# A minibinder against a DUF4304 domain-containing protein

A tryptophan on a surface loop stands out at this site on a DUF4304 domain-containing protein from Microbacteriaceae. Side chains from several parts of the starting design, a 75-residue minibinder, gather around its indole ring. All structures here are computed, and changes in binding are judged by prediction rather than by experiment.

Target sequence: MTGLPEIPPDWFRWRLRRRGRNAPIVPDVPAQEIYAAVIKDVVSPALREQGLVGSGGRYSIKSETHWALLALQKSWYSDSAEVRFTVNLMVVRRDDWDELVREHPYYGKKPSAITTYRDPVRQVRIGELVDDFEDKWWRIFSGQDMDAVQSDLLGNLIDVGLPWLRSQVAETSAH

Starting design: MEAEMILARIRANPDIGEIFQQAYALFQERHPGEELDPEDFREALVEVTRDPLYAGEYERFDPAALVEAIELFRQ

Computed backbone of the complex, before any changes:
């Protein structure tokens, strides 16, 4: 038995105990694969259950009057050892968007939640919606136990991000 | 060399590629028919970028490397 002092969550120690110290060590799952699995198996299903459409970290509230978008955005430094990511949110009336595209053709037919736009597009990063206005980033390390990360992420998406999107759609629906 | 580092980041993170393509489109709108000017392209990158860490990285590179990276990515 070879427990490691100050090792990460029990999942990592559990793997080592189950296989024994002298057994071949299975390479840690790359952080990018864990991130992709969290999106595919946890985030996408949960958001679809909340009525959103989308996949691959890009989601929207289906609406004939608004673009209401939620996107997970990986940091520049993400690699196989570590992925950092945050959540971007945006809402704009489709009529307002069409007007913006006439003024700024490069904006394109469909907005992106990871691009900066002008008023009246309402954009926020999820950290701006929590108490101290700090950047909110999640970190995934290779071989990491996903349970704590995915629970915190889902809580923020469902209890913070979605309410903001819905409130902005309602707020900008006035004639 | 710097361009290859940037391109490797784009390949590992499609969000970077999306931002670079938006900046390219903005440059073309502002400067139709012109070759990519390095400083103008970097300004376009900063303008379209929401993530300040991305914007901070653009300042670390030679602007010519940013141009070379998007040109290679678009091939």
């Amino acid at each position: 038995m070879t427990g490691l002092p100050e090792i990460p969550p029990d999942w990592f120690r559990w793997r080592l105990r189950r296989r024994g110290r002298n057994a071949p060590i299975v390479p840690d799952v790359p952080a990018q694969e864990i991130y992709a699995a969290v999106i595919k198996d946890v985030v996408s299903p949960a958001l679809r259950e909340q009525g959103l459409v989308g996949s691959g970290g890009r989601y929207s509230i289906k609406s004939e009057t608004h673009w209401a978008l939620l996107a997970l955005q990986k940091s520049w430094y993400s690699d196989s050892a570590e992925v950092r990511f945050t959540v971007n949110l945006m809402v704009v009336r489709r009529d307002d968007w069409d007007e913006l595209v006439r003024e700024h053709p490069y904006y394109g037919k469909k907005p992106s939640a990871i691009t900066t736009y002008r008023d009246p597009v309402r954009q926020v990063r999820i950290g701006e919606l929590v108490d101290d206005f700090e950047d909110k980033w999640w970190r995934i390390f290779s071989g990491q136990d996903m349970d704590a990360v995915q629970s915190d992420l889902l809580g923020n998406l469902i209890d913070v991000g979605l309410p903001w999107l819905r409130s902005q759609v309602a707020e900008t629906s006035a004639h | 060399m710097e361009a290859e580092m940037i391109l490797a980041r784009i390949r590992a993170n499609p969000d970077i590629g999306e931002i670079f393509q938006q900046a390219y489109a903005l440059f073309q709108e502002r400067h139709p028919g012109e070759e990519l000017d390095p400083e103008d392209f970097r300004e376009a990158l900063v303008e379209v970028t929401r993530d300040p860490l991305y914007a901070g990285e653009y300042e670390r590179f030679d602007p010519a490397a940013l141009v070379e990276a998007i040109e290679l990515f678009r091939q």

The tryptophan is target W76, and binder R9, I16, F20, Y54, E57 and F61 pack against it. Binder helix 2 also runs past target R58, I114 and Y106, while the loop after helix 3 lies along target residues 113 to 116. Each variant is built on the current lead, initially the starting design, and compared with it.

## 1. Q22->R/T49->V/R50->P

This variant ranks far worse, and no reliable complex is predicted. In the starting design, binder Q22 only grazes the target, the backbone of T49 hydrogen-bonds to target T116, and R50 lies against target N88, I114, T115, T116 and Q123.

Proline would remove the long side chain and restrict the backbone in this closely engaged loop. That is a plausible cause, though any of the three substitutions could contribute.

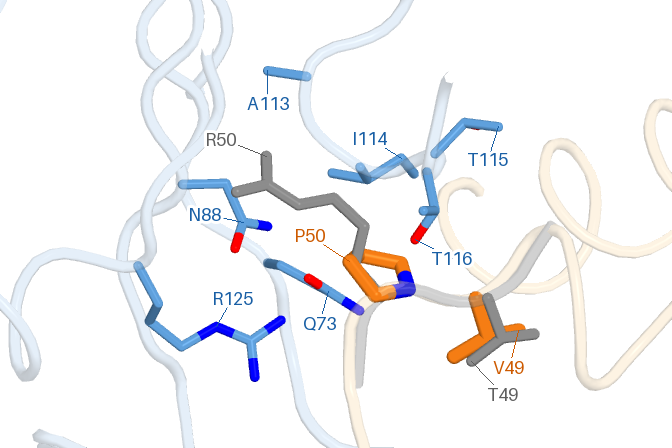
Binder R50->P and T49->V near target N88, I114, T115 and T116, with old side chains in gray, new ones in orange and target residues in blue. In every panel, a dashed line is a polar contact in that particular model; the description keeps to bonds found in a majority of the models.

## 2. E47->H

The predicted effect of E47->H is strongly negative, leaving the binder without a dependable placement. E47, on binder helix 3, makes only glancing contact with target Y106, T116 and R118. Its negative charge may complement R118 at a distance or support the binder's fold, but such light contacts do not explain so large a change.

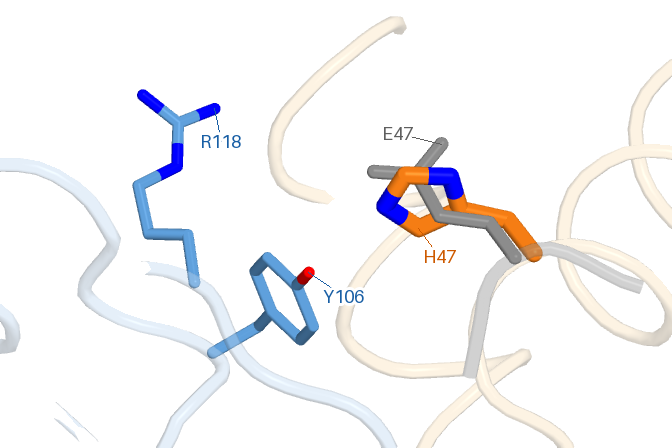
Binder E47->H beside target Y106 and R118.

## 3. F61->L

With F61->L, the design ranks far better and becomes the current lead. This binder loop position packs on target W76 both before and after. Elsewhere, binder R9 and N13 lose hydrogen bonds to the backbone of target S78 and K74, respectively, and R50 leaves target N88.

The contacts offer no clear reason for the gain. Perhaps the smaller, more flexible leucine fits the crowded space around the indole more easily.

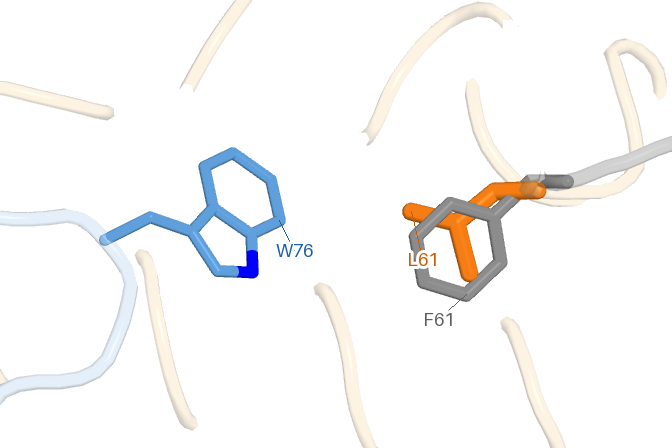
Binder F61->L next to target W76.

## 4. A3->R

A3->R ranks far worse and is dropped. Neither alanine nor arginine at this helix 1 position stays in contact with the target. Other contacts shift: binder M5 reaches target W76, and R9 and R50 gain hydrogen bonds, while binder D51 loses its salt bridge to target R125. Any effect is presumably indirect, and these mixed changes do not settle its cause.

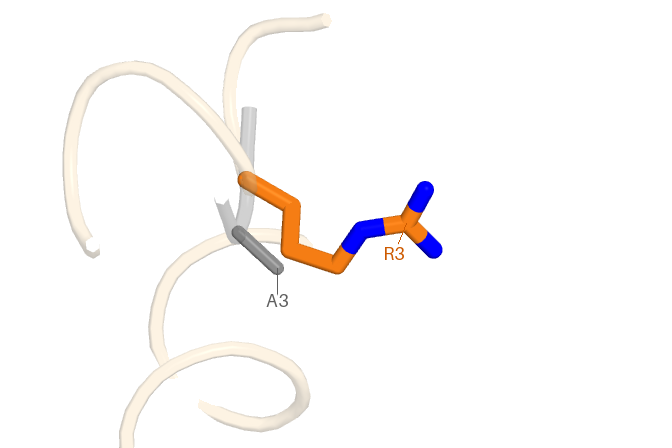
Binder A3->R, with no target residue close enough to be drawn.

## 5. N13->Q/E18->D/E29->R

Together these substitutions have a large negative predicted effect, and the complex cannot be modelled with confidence. In the current lead, binder N13 rests on target K74. E18 forms a salt bridge with target R58, hydrogen-bonds to S112 and packs on I114. E29 sits against target H104, P105 and Y106.

Aspartate keeps the charge of E18 but shortens its reach, while arginine reverses the charge at 29. Either could matter, as could the longer side chain at 13.

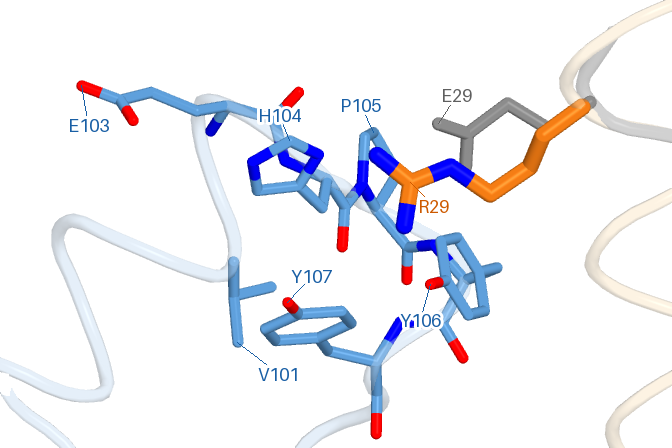
Binder E29->R near target E103, H104, P105 and Y106, with the variant laid onto the earlier design's pose.

## 6. R9->E/R50->Y

The pair ranks far worse, with no trustworthy binding mode. In the current lead, binder R9 packs on target W76 and hydrogen-bonds to its backbone, and R50 packs on target Q123. Glutamate cannot donate a hydrogen bond to a backbone carbonyl as arginine can, and a rigid tyrosine ring may fit poorly at 50. The two effects cannot be separated, and the lead is unchanged.

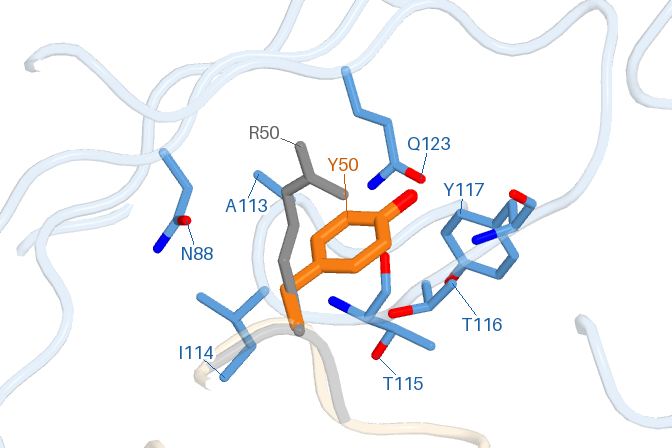
Binder R50->Y near target N88, I114, T116 and Q123, with the variant laid onto the earlier design's pose.

## 7. R50->L/L53->Q

This variant ranks better, and both substitutions carry forward. Where binder R50 lay against target Q123, L50 packs on N88 and I114, and its backbone hydrogen-bonds to T116. On binder helix 4, Q53 keeps the old leucine's contact with target Y77 and adds a hydrogen bond to S75. Binder V48 also comes to rest on target Y106.

A compact nonpolar side chain may let the loop settle against I114, though the gain belongs to the pair.

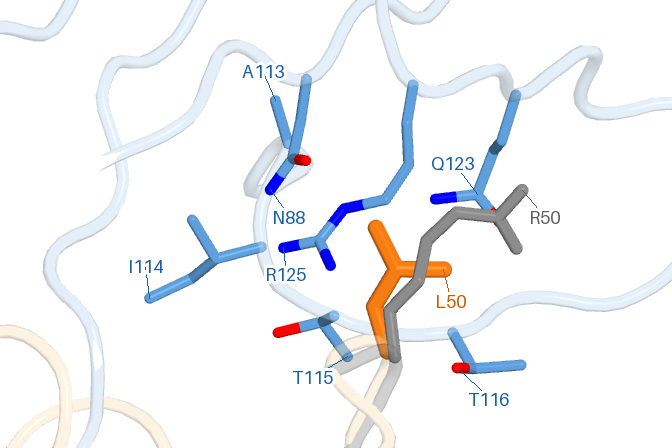
Binder R50->L among target N88, I114, T115, T116 and Q123.

## 8. R9->K/G17->A/Y58->F

The predicted effect is positive, making this the current lead. Binder K9 preserves the arginine's packing on target W76 and its hydrogen bond to that residue's backbone. F58 packs on W76 as the tyrosine did, and position 17 still has no lasting target contact.

Binder L50 gains a backbone-to-backbone hydrogen bond with target I114, Q53 reaches W137, and Y54 reaches Q73. Binder D15 and D51 stop packing on target I114 and R125, respectively. Alanine may steady helix 2, and phenylalanine avoids placing a hydroxyl in a nonpolar cluster, but no one substitution can be credited.

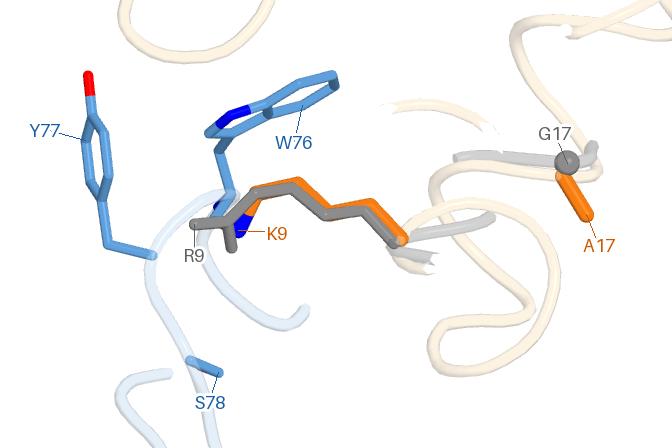
Binder R9->K and G17->A, shown with target W76, Y77 and S78.

## 9. E29->Q/Q53->L

The ranking is essentially unchanged, so the current lead stays. Like the glutamate, binder Q29 packs on target P105 and Y106 and hydrogen-bonds to the Y106 backbone. L53 covers target Y77 and W137 as the glutamine did. Binder D51 ends up near the like-charged target D135, with no evident net cost. Both positions appear to accept a replacement that keeps their contacts.

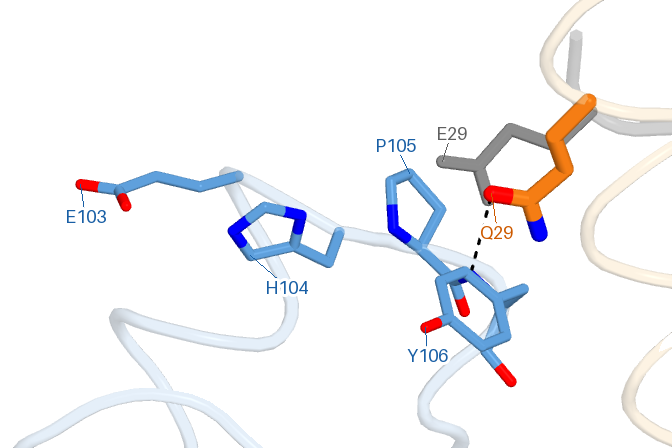
Binder E29->Q beside target H104, P105 and Y106.

## 10. K9->F/E29->L

These substitutions rank far worse, yielding no credible model of the complex, and are not kept. Each removes a polar group that hydrogen-bonds to the target backbone, binder K9 at W76 and binder E29 at Y106. The nonpolar replacements could in principle pack on those rings, but neither side chain can supply the bond. One loss or both may be responsible.

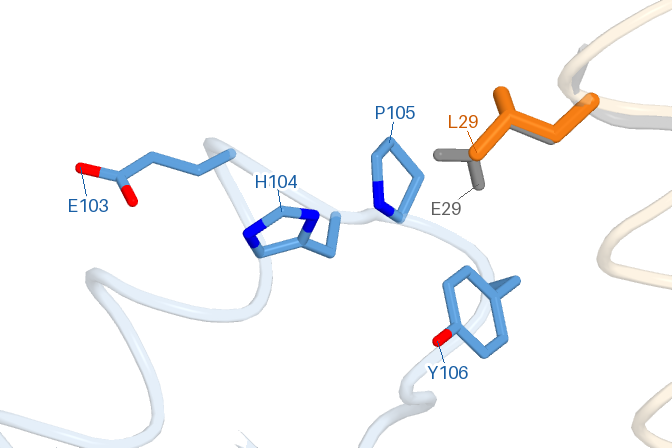
Binder E29->L near target H104, P105 and Y106, with the variant laid onto the earlier design's pose.

## 11. K9->R/I16->N/L26->F

The predicted effect is strongly negative, and the lead stands. All three binder positions keep their partners: R9 and N16 on target W76, and F26 on target Y106. Binder L61 loses W76 and Y54 loses Q73, while D15, E29 and D51 gain packing on target I114, H104 and W137, respectively.

Arginine served at 9 in earlier leads, so suspicion falls more on the other two. Asparagine brings a polar amide into the nonpolar cluster around W76, and phenylalanine adds bulk against Y106.

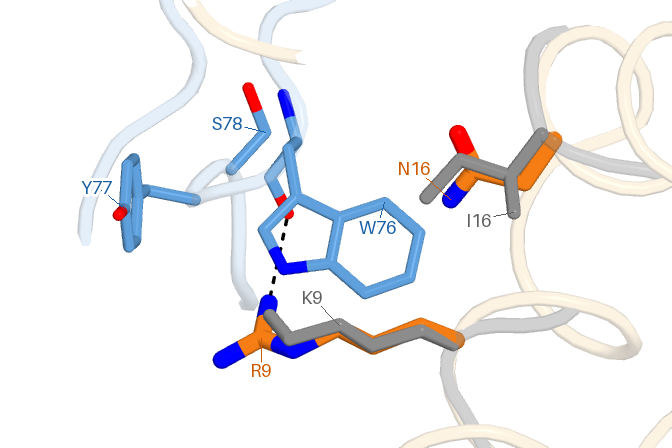
Binder K9->R and I16->N near target W76, Y77 and S78.

## 12. E29->L/Y54->R

This combination ranks far worse and is discarded, with the binder's placement left uncertain. In the current lead, binder Y54 lies across target Q73, S75 and W76 and hydrogen-bonds to the K74 backbone. Arginine would replace that ring with a flexible, charged chain. E29->L also removes the hydrogen-bonding group at target Y106. It appears in variant 10 as well, but neither variant isolates it.

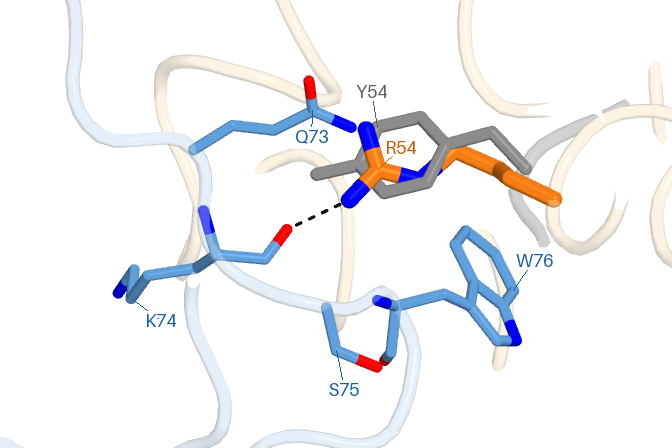
Binder Y54->R beside target Q73, K74, S75 and W76.

## 13. K9->I/E47->R

With this pair the design ranks worse, and the lead is retained. Binder I9 still packs on target W76 but lacks the lysine's hydrogen bond to its backbone. R47 only brushes target T116. Binder N13 and Y54 lose packing on target K74 and S75, and L50 loses its backbone hydrogen bond to T116, while D51 gains packing on R125.

The missing donor at 9 is a reasonable explanation. However, the acid at 47 is also gone, and replacing it was unfavorable in variant 2.

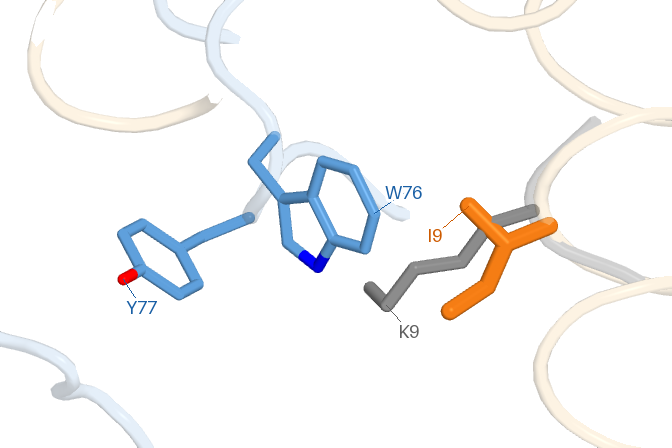
Binder K9->I next to target W76 and Y77.

## 14. E29->Q

On its own, E29->Q is about neutral in the ranking and is not adopted. Binder Q29 keeps the packing on target P105 and Y106 and the hydrogen bond to the Y106 backbone. The negative charge therefore seems dispensable when a similarly shaped polar group remains. Together with variant 9, this suggests that leucine and glutamine are also roughly equivalent at 53.

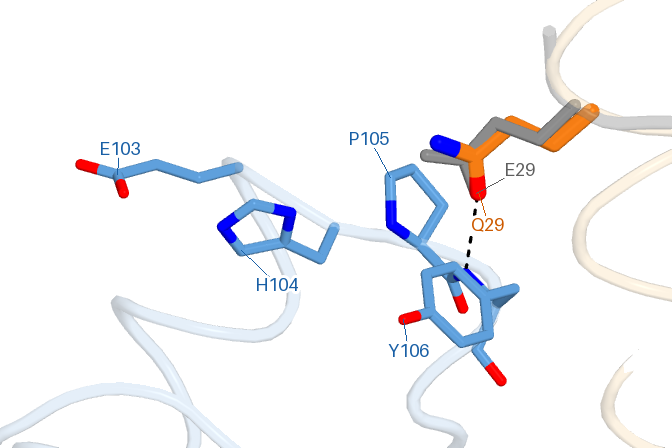
Binder E29->Q near target E103, H104, P105 and Y106.

## 15. D15->L

D15->L has a large negative predicted effect and is not carried forward. On binder helix 2, D15 forms a salt bridge with target R58, packs on Q73 and hydrogen-bonds to the K74 backbone. Leucine packs on R58, Q73 and I114 but makes neither polar interaction.

Binder A25, D51 and Q53 gain contacts, while E29 loses its hydrogen bond to target Y106, Q53 leaves W137, and Y54 leaves Q73. The likeliest reading is that extra nonpolar contact cannot replace a carboxylate paired with both an arginine and the backbone.

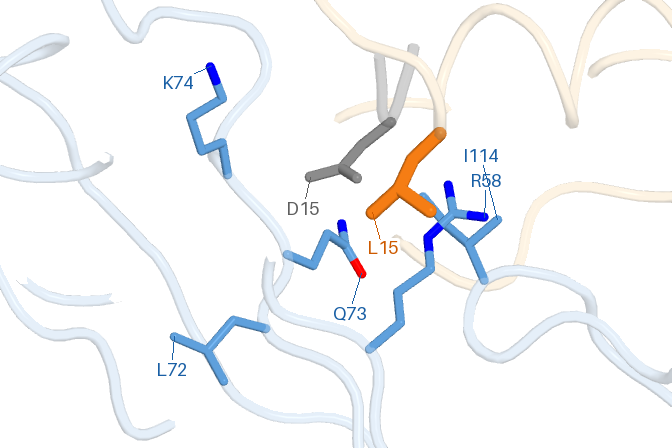
Binder D15->L among target R58, Q73, K74 and I114.

## The resulting design

The best design overall is variant 8, which ranks far better than the start and has a confidently predicted interface. It carries R9->K/G17->A/R50->L/L53->Q/Y58->F/F61->L.

Final sequence: MEAEMILAKIRANPDIAEIFQQAYALFQERHPGEELDPEDFREALVEVTLDPQYAGEFERLDPAALVEAIELFRQ

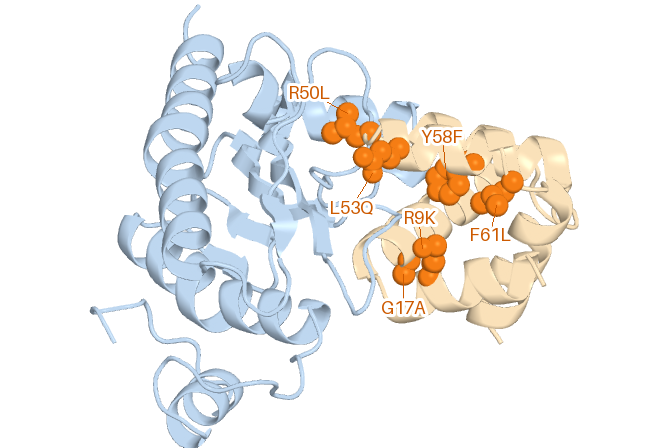
The whole final complex, with the target in pale blue, the binder in pale orange and the side chains that differ from the start as orange spheres.

## What this target wants from a binder

The predictions favor a largely nonpolar cradle around target W76, built from binder I16, F20, Y54, F58 and L61, with E57 alongside hydrogen-bonding to target Y77. Leucine over phenylalanine at 61 is the clearest single gain. A long hydrogen-bond donor at binder position 9, lysine or arginine, appears to suit the W76 backbone.

Target R58 is best met by acids, with binder D15 directly supported by a single substitution and E18 sharing that partner. Binder D51 pairs with target R125. At target P105 and Y106, the models favor binder L26 with glutamate or glutamine at 29. Binder residues 48 to 50 hydrogen-bond through their backbone to target I114 and T116, with leucine the preferred residue tried at 50, while 53 accepts glutamine or leucine.

The predictions argue against leucine at binder position 15, histidine at 47 and arginine at 3, although the last two have little or no target contact. With less certainty, because they come only in combinations, they also disfavor acidic or nonpolar residues at 9, asparagine at 16, leucine or arginine at 29, proline or tyrosine at 50, and arginine at 54.